A binder to this site on the GntR helix-turn-helix regulatory protein of Desulfovibrionaceae faced a largely helical surface on which aliphatic and aromatic side chains lay among acidic and basic ones. It had to cover the nonpolar groups while accommodating the charges beside them. The binder was a nanobody, numbered sequentially along its chain, as was the target. All structures and outcomes were computed from predictions of the interface, and none was measured.

Target sequence: MSKKEQALKQLGQIIMDLELKAGDRLPSERKLATKLGVSRNTLHGILHSLEARGLLKIRPGSGCYLRVRISGLQDNPLDITLSPEKVVADQLEAAYMLLPMVAEHAASHIGERQLDELKRCSVDISRSIFQKSPELVWNESLTYFRLMAMGTGNDFLVRTVEQICSCDMAAYDIFFTLEREEREAIFADHIKLLHALRARDEEWAKAITENFFLRMCSILEERENITMTDVVYRALRERAEQNGGEDA

Starting nanobody: QVQLQESGGGLVQPGGSLRLSCAASGFTFLIKSVGWFRQAPGKEREFVAASNLKDGSTNYADSVKGRFTISTDNAKNTVYLQMNSLNSGDTAVYYCAADWVYIPYPSYAEFYGYWGQGTQVTVSS

A model of the two together, with the target as the first chain:
């Protein structure tokens, strides 16, 4: 392992140990260089490289700020999370695979308190559409799914959804480019999901959530030319073949 | 995504007929619900007709039952609304709507994620 690779791994560990979130300030360059066992010049080169890759922002005279959430699930957390496009693709794959089952479970367990919170969240999404605040729509949509997971009463499911649907993605530039039609489709999905959860309709809640994340994947592919994962691509191909035949 | 474009609107005499078309493009193979809504000036948007593409079931507003027929042509990715025995109460802008999920409550406009721009139907008196 090169000295630079060791420093990157240790920096990733410091970020995780401090539980830093998007927008949080890193320790000073002096403290980081000491902790990592590197010169200030070497550290500055590392931070500049990470800024160029969109993982942090250096503000002269103020400090260095994290732009994305990193996870301890990788051998080198900064290496795997160094590409915002890879983070988004991985997040959407995980959401597509896991959140429909969480929604199905929530439909049978969610209480009136959580349903009221989801209703208020839906109102917030509607306001963001009317106020021309597209960046808020995506963040509020992710909050909606976190609140839905709370309705399962299962803390591990909540933590899993929080990790997948972190607020860090709200700052990702691609989501500022959602068109009005796309934001309205997102809102319709949340309204449908609220009704499905209130009606205890497990299959409908699962189907809505599954298609929500396929919709997000289709937006990214059409608009940003982001490579879909094999799981998502297979799901779209399977549905295309079903429409060429029969569904029932 | 899915884009919807209506056509076939126009001016028609009472008792006449029109056929509206809604052409879909984009990820059309994912569409599982389609519907037609309408809005007259100064009034709320109202449900007209819907089709569940999985089982072919249809639903109609009471005001159009027996006069209007929703249908689809999957080969052309097109949804139709055949409107017969038109009267002045049918004057409105007609909107095509679609969604990727089957919708058990098809009269609820807020459940449809994709909408066309609308086509004007005017029944002259």
């Amino acid at each position: 392992m090169s000295k630079k690779e060791q420093a990157l791994k240790q920096l990733g560990q410091i970020i995780m140990d401090l539980e830093l979130k998007a927008g949080d300030r890193l320790p000073s360059e002096r403290k980081l260089a000491t902790k990592l066992g590197v010169s200030r010049n070497t550290l500055h080169g590392i931070l500049h490289s990470l800024e160029a890759r969109g993982l942090l922002k250096i503000r002269p005279g103020s400090g260095c700020y994290l732009r994305v959430r990193i996870s301890g699930l990788q051998d080198n957390p900064l290496d795997i999370t160094l590409s915002p496009e890879k983070v988004v693709a991985d997040q959407l794959e995980a959401a597509y695979m896991l959140l429909p089952m969480v929604a199905e479970h929530a439909a049978s367990h969610i209480g009136e308190r959580q349903l009221d919170e989801l209703k208020r969240c839906s109102v917030d999404i509607s306001r963001s559409i009317f106020q021309k605040s597209p960046e808020l729509v995506w963040n509020e949509s992710l909050t909606y799914f976190r609140l839905m997971a709370m309705g399962t009463g299962n803390d591990f499911l909540v933590r899993t959804v929080e990790q997948i649907c972190s607020c860090d993605m709200a700052a990702y530039d691609i989501f500022f480019t959602l068109e009005r039609e796309e934001r309205e489709a997102i809102f319709a999905d949340h309204i449908k999901l609220l009704h499905a959860l209130r009606a205890r309709d497990e299959e409908w809640a699962k189907a809505i959530t599954e298609n929500f994340f396929l919709r997000m994947c289709s937006i990214l592919e059409e608009r940003e030319n982001i490579t879909m994962t094999d799981v998502v691509y297979r799901a779209l191909r399977e549905r295309a073949e079903q429409n060429g035949g029969e569904d029932a | 995504q899915v884009q919807l474009q209506e056509s076939g609107g126009g001016l028609v005499q009472p008792g006449g007929s029109l056929r509206l078309s809604c052409a879909a493009s984009g990820f059309t193979f994912l569409i599982k619900s389609v519907g037609w809504f309408r809005q007259a000036p100064g009034k709320e948007r109202e449900f007209v007709a819907a089709s569940n593409l999985k089982d072919g079931s249809t639903n109609y507003a009471d005001s159009v039952k027996g006069r209007f027929t929703i249908s689809t042509d999957n080969a052309k990715n097109t949804v139709y609304l055949q409107m017969n025995s038109l009267n002045s109460g049918d004057t409105a802008v007609y909107y095509c709507a679609a969604d990727w999920v089957y919708i058990p409550y098809p009269s609820y406009a807020e459940f449809y994620g994709y909408w066309g721009q609308g086509t004007q139907v005017t029944v002259s008196s």

At the outset, the binder's CDR3 lay against the target from I191 to R215, while CDR1 reached target S218, E222 and the stretch from L236 to N243. Each trial applied replacements to the parent sequence, the best design up to that point.

Trial 1 combined V101L and Y108T in CDR3, which, per the model, probably impaired recognition of the target. L101 kept the valine's contacts with target A207, I208 and N211, and position 108 had no steady contact in either form. Elsewhere, binder W100, Y102 and E110 lost contacts with target L214, W204 and I191, respectively. The loop may have shifted, but neither replacement could be singled out.

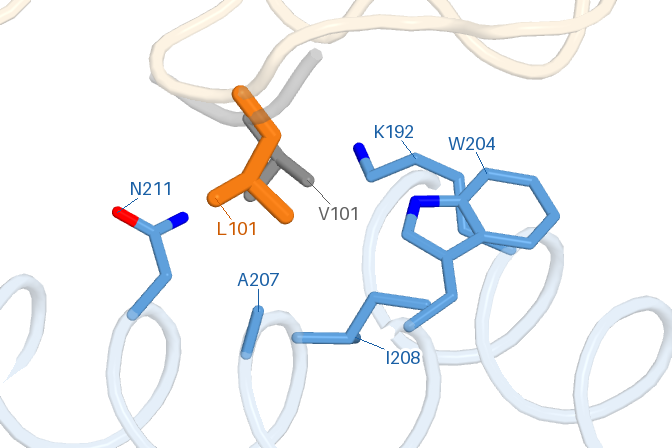
V101L near target W204, A207, I208 and N211, with the old side chain gray, the new one orange and target residues blue. In every panel, a dashed line is a polar contact in that particular model; the text goes by what most predictions agree on, which may be fewer bonds.

In trial 2, the binder with F29L and G113S was predicted to fall far short of the parent sequence, and no reliable pose emerged. F29, in CDR1, had packed against target L236 and A240 and made a backbone hydrogen bond to N243. G113, in CDR3, had grazed target E181, A185 and A188. Either the missing ring or the reduced backbone freedom could have been responsible.

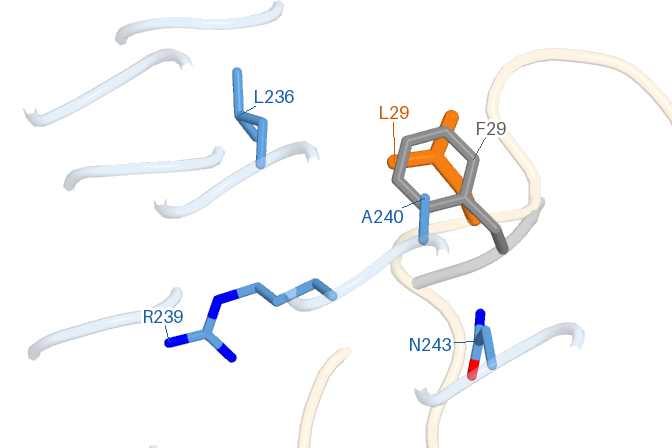
F29L near target L236, R239, A240 and N243.

Trial 3 made the CDR1 replacement T28E, which the model said greatly weakened the interface. T28 had only brushed target N243, yet the variant could not be placed with confidence. Repulsion from nearby target E221 and E222 was one possible explanation.

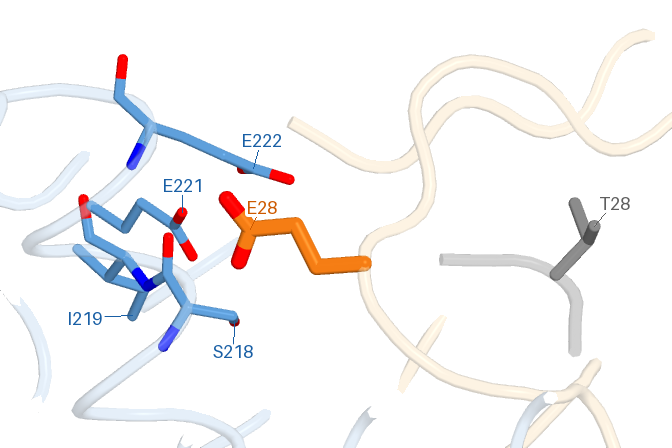
T28E, overlaid on the parent pose, near target S218, I219, E221 and E222.

Trial 4 introduced E110F in CDR3, and modelled recognition deteriorated sharply, leaving the pose uncertain. E110 had packed against target I191. Despite this nonpolar partner, a rigid ring may have fitted poorly where a flexible side chain could keep its charged tip in water.

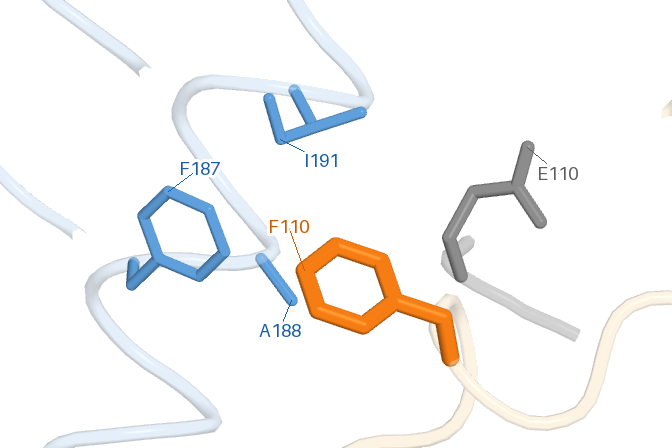
E110F near target F187, A188 and I191.

In trial 5, the binder with I103V was predicted to perform far worse than the parent sequence, with no dependable pose. I103, in CDR3, had made only marginal contact with target K192, which did not explain so large a response to removing a methylene group.

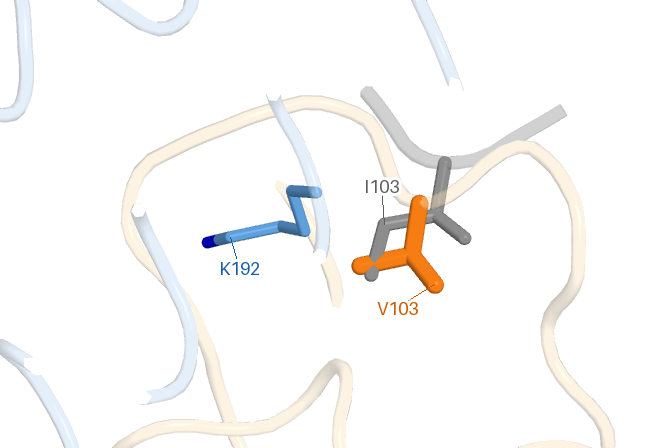
I103V near target K192.

Trial 6 made the CDR3 replacement W100G, which strengthened the modelled interface and was carried forward. The tryptophan had packed against target N211, L214 and R215, whereas the glycine made a backbone hydrogen bond to R239. Binder V101 gained packing against target K192, although binder Q1 lost its contacts with R215, S218 and I219. Removing the bulky ring may have let the loop settle more favorably.

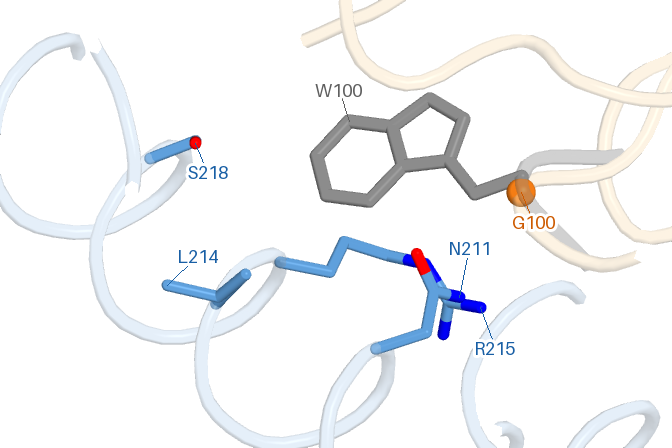
W100G near target N211, L214, R215 and S218.

Trial 7 paired F29W with D99E, and predicted recognition suffered severely, with no reliable pose. F29 had rested on target L236, R239 and A240. D99, in CDR3, had formed a salt bridge with target K192 while lying close to the like-charged D189. Both replacements kept the chemical class but added size, so either could have disturbed a close fit.

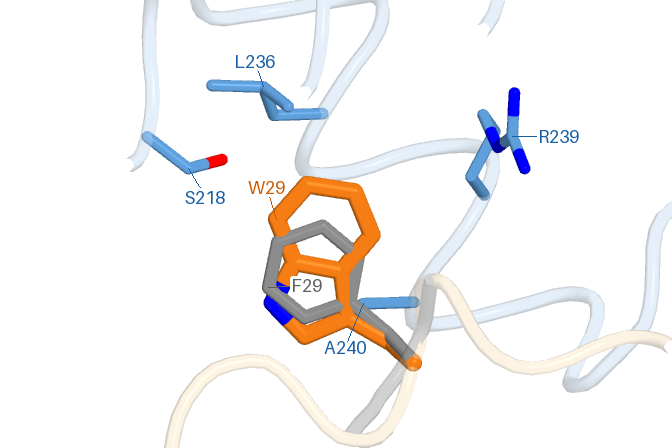
F29W, overlaid on the parent pose, near target S218, L236, R239 and A240.

In trial 8, the binder with F29S and G100W underperformed the parent sequence in the prediction. S29 gave up the ring's packing and only skimmed target R239, A240 and N243. W100 returned to target N211, L214 and R215 at the expense of the backbone bond to R239. Tryptophan had already compared poorly with glycine in trial 6, so the serine's share was unknown.

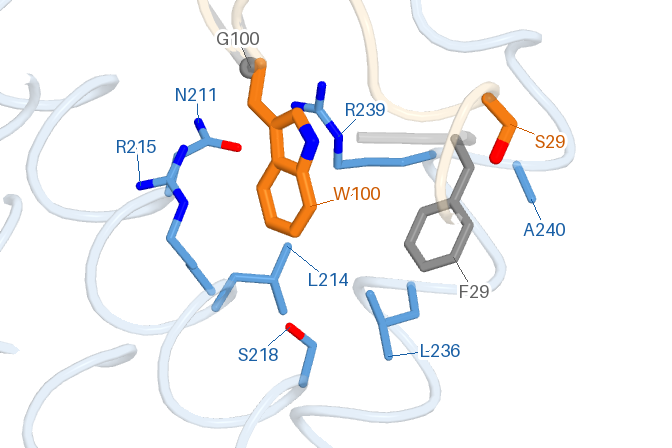
F29S and G100W near target N211, L214, R215, S218, L236, R239 and A240.

Trial 9 tested P104K in CDR3, which the model said weakened the interface greatly, leaving no trustworthy pose. The proline had packed against target W204. A flexible, charged lysine probably replaced neither that compact nonpolar surface nor the restraint on the loop.

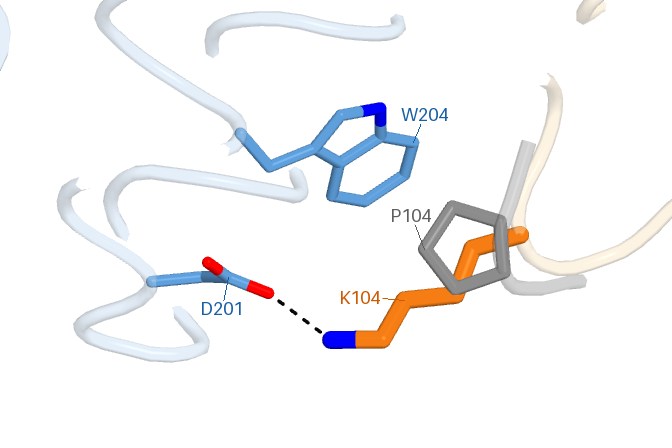
P104K near target D201 and W204.

Trial 10 introduced F111Q in CDR3, which, per the model, badly impaired recognition and left the placement unresolved. F111 had packed against target I191, K192, H195 and W204, with a backbone hydrogen bond to K192. A polar amide was presumably a poor substitute for a ring among these aliphatic and aromatic surfaces.

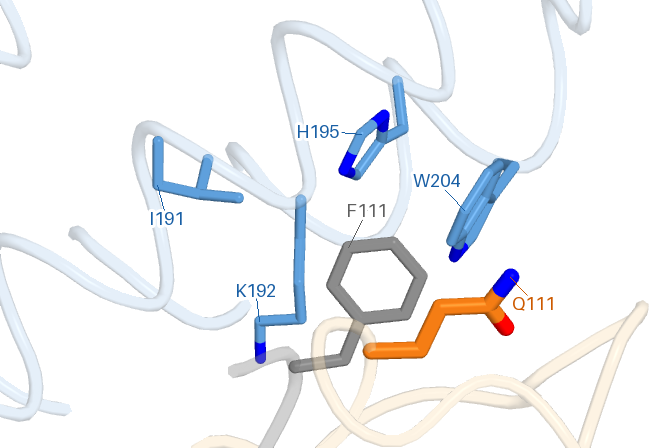
F111Q near target I191, K192, H195 and W204.

In trial 11, the binder with Y112W was predicted to outbind the parent sequence, and the replacement was kept. Both side chains at this CDR3 position only grazed target A188, while binder F27, in CDR1, gained packing against target I219. The local contacts did not explain the gain, which may have been indirect.

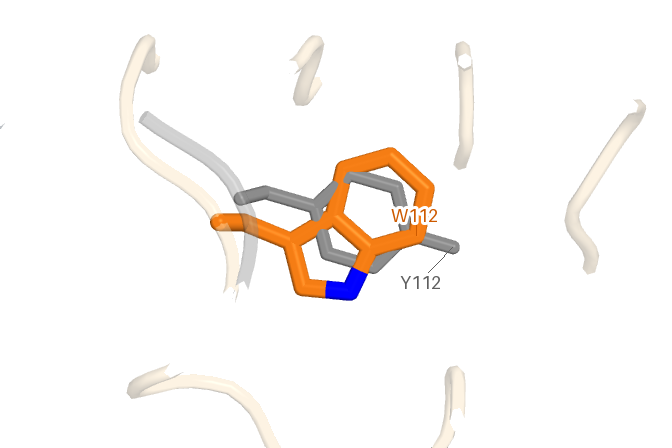
Y112W, with no target residue close enough to be drawn.

Trial 12 made the replacement D99S, which greatly weakened the modelled interface and gave no dependable pose. Serine removed the binder's charge near target D189, but also the carboxylate that paired with target K192. The salt bridge appeared to matter more than the repulsion.

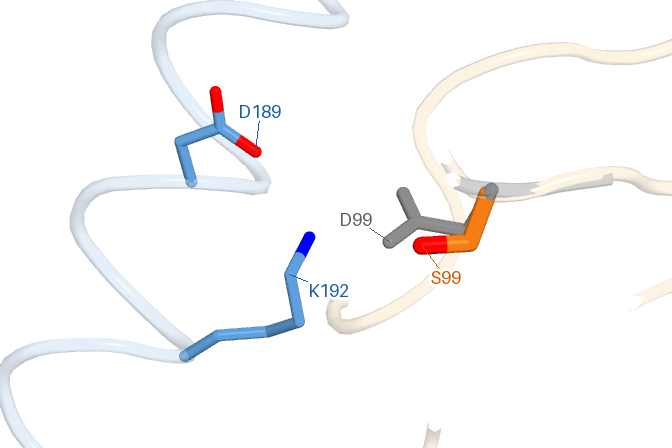
D99S, overlaid on the parent pose, near target D189 and K192.

Trial 13 tested Y102H in CDR3, and predicted recognition fell steeply, with the pose uncertain. Y102 had hydrogen-bonded to target W204 through its backbone, which histidine could in principle also do. The contacts therefore left the result unexplained.

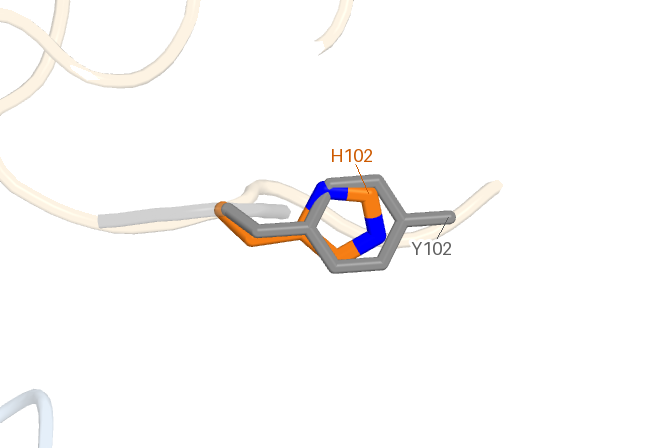
Y102H, overlaid on the parent pose, with no target residue close enough to be drawn.

In trial 14, the binder with F29Y and K32Q, both in CDR1, surpassed the parent sequence in the prediction and succeeded it. F29 had by then packed only against target L236. Y29 packed against L236 and A240, hydrogen-bonded to S218 and made a backbone bond to N243. Binder K32 had lain near the like-charged target R239, whereas neutral Q32 lightly touched R239, Q242 and N243. The added hydroxyl and the relief of repulsion could both have contributed.

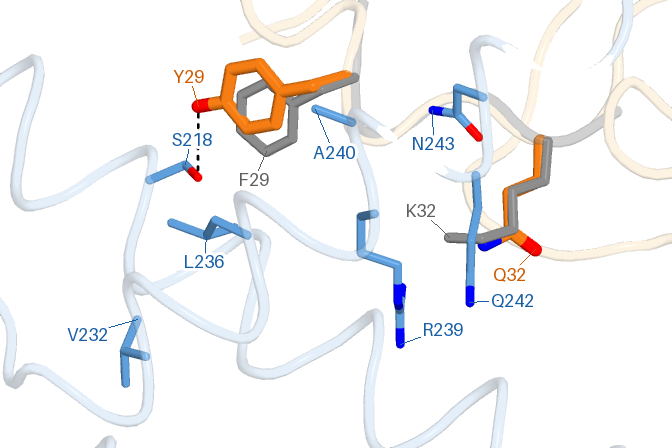
F29Y and K32Q near target S218, L236, R239, A240, Q242 and N243.

Trial 15 introduced G100P, which the model said weakened the interface severely, leaving no reliable pose. G100 by then made only glancing contact with target N211 and R239. As glycine had also outperformed tryptophan, this position seemed to need minimal bulk or a flexible backbone.

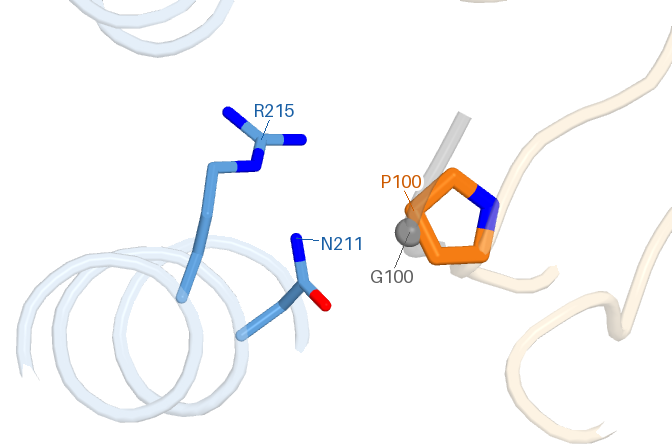
G100P near target N211 and R215.

Trial 16 made the replacement Q32K, which, per the model, probably impaired recognition. The glutamine's light contacts gave way to a positive charge beside target R239 again. Because Y29 was retained, this comparison supported a benefit from Q32 itself, probably through reduced repulsion.

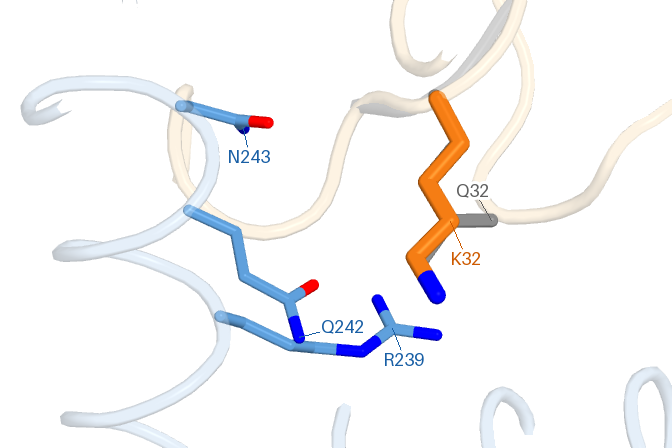
Q32K near target R239, Q242 and N243.

The best design overall came from trial 14 and carried F29Y, K32Q, W100G and Y112W. It was predicted to be far better than the starting nanobody, and its interface was modelled with confidence.

Final nanobody: QVQLQESGGGLVQPGGSLRLSCAASGFTYLIQSVGWFRQAPGKEREFVAASNLKDGSTNYADSVKGRFTISTDNAKNTVYLQMNSLNSGDTAVYYCAADGVYIPYPSYAEFWGYWGQGTQVTVSS

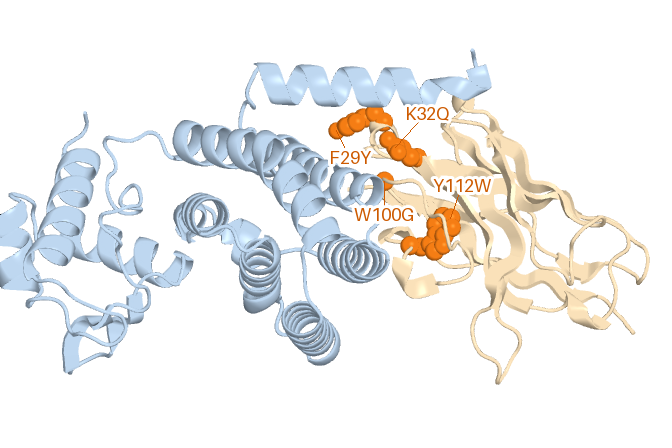
The final complex, with the target pale blue, the binder pale orange and side chains that differ from the start as orange spheres.

Overall, the predictions favored a CDR3 with aromatic F111 against target I191, K192, H195 and W204, compact P104 against W204, and acidic D99 paired with K192. They preferred glycine at binder position 100, tryptophan at 112, and retention of V101, Y102, I103 and E110. In CDR1, they favored neutral glutamine at 32 near target R239. Tyrosine at 29 supplied both a ring for target L236 and A240 and a hydrogen bond to S218, although its benefit was never isolated. The features to avoid were a positive charge at binder position 32, an acid at 28, bulk or rigidity at 100, a ring at 110, loss of the acid at 99, and polar replacements at 104 or 111.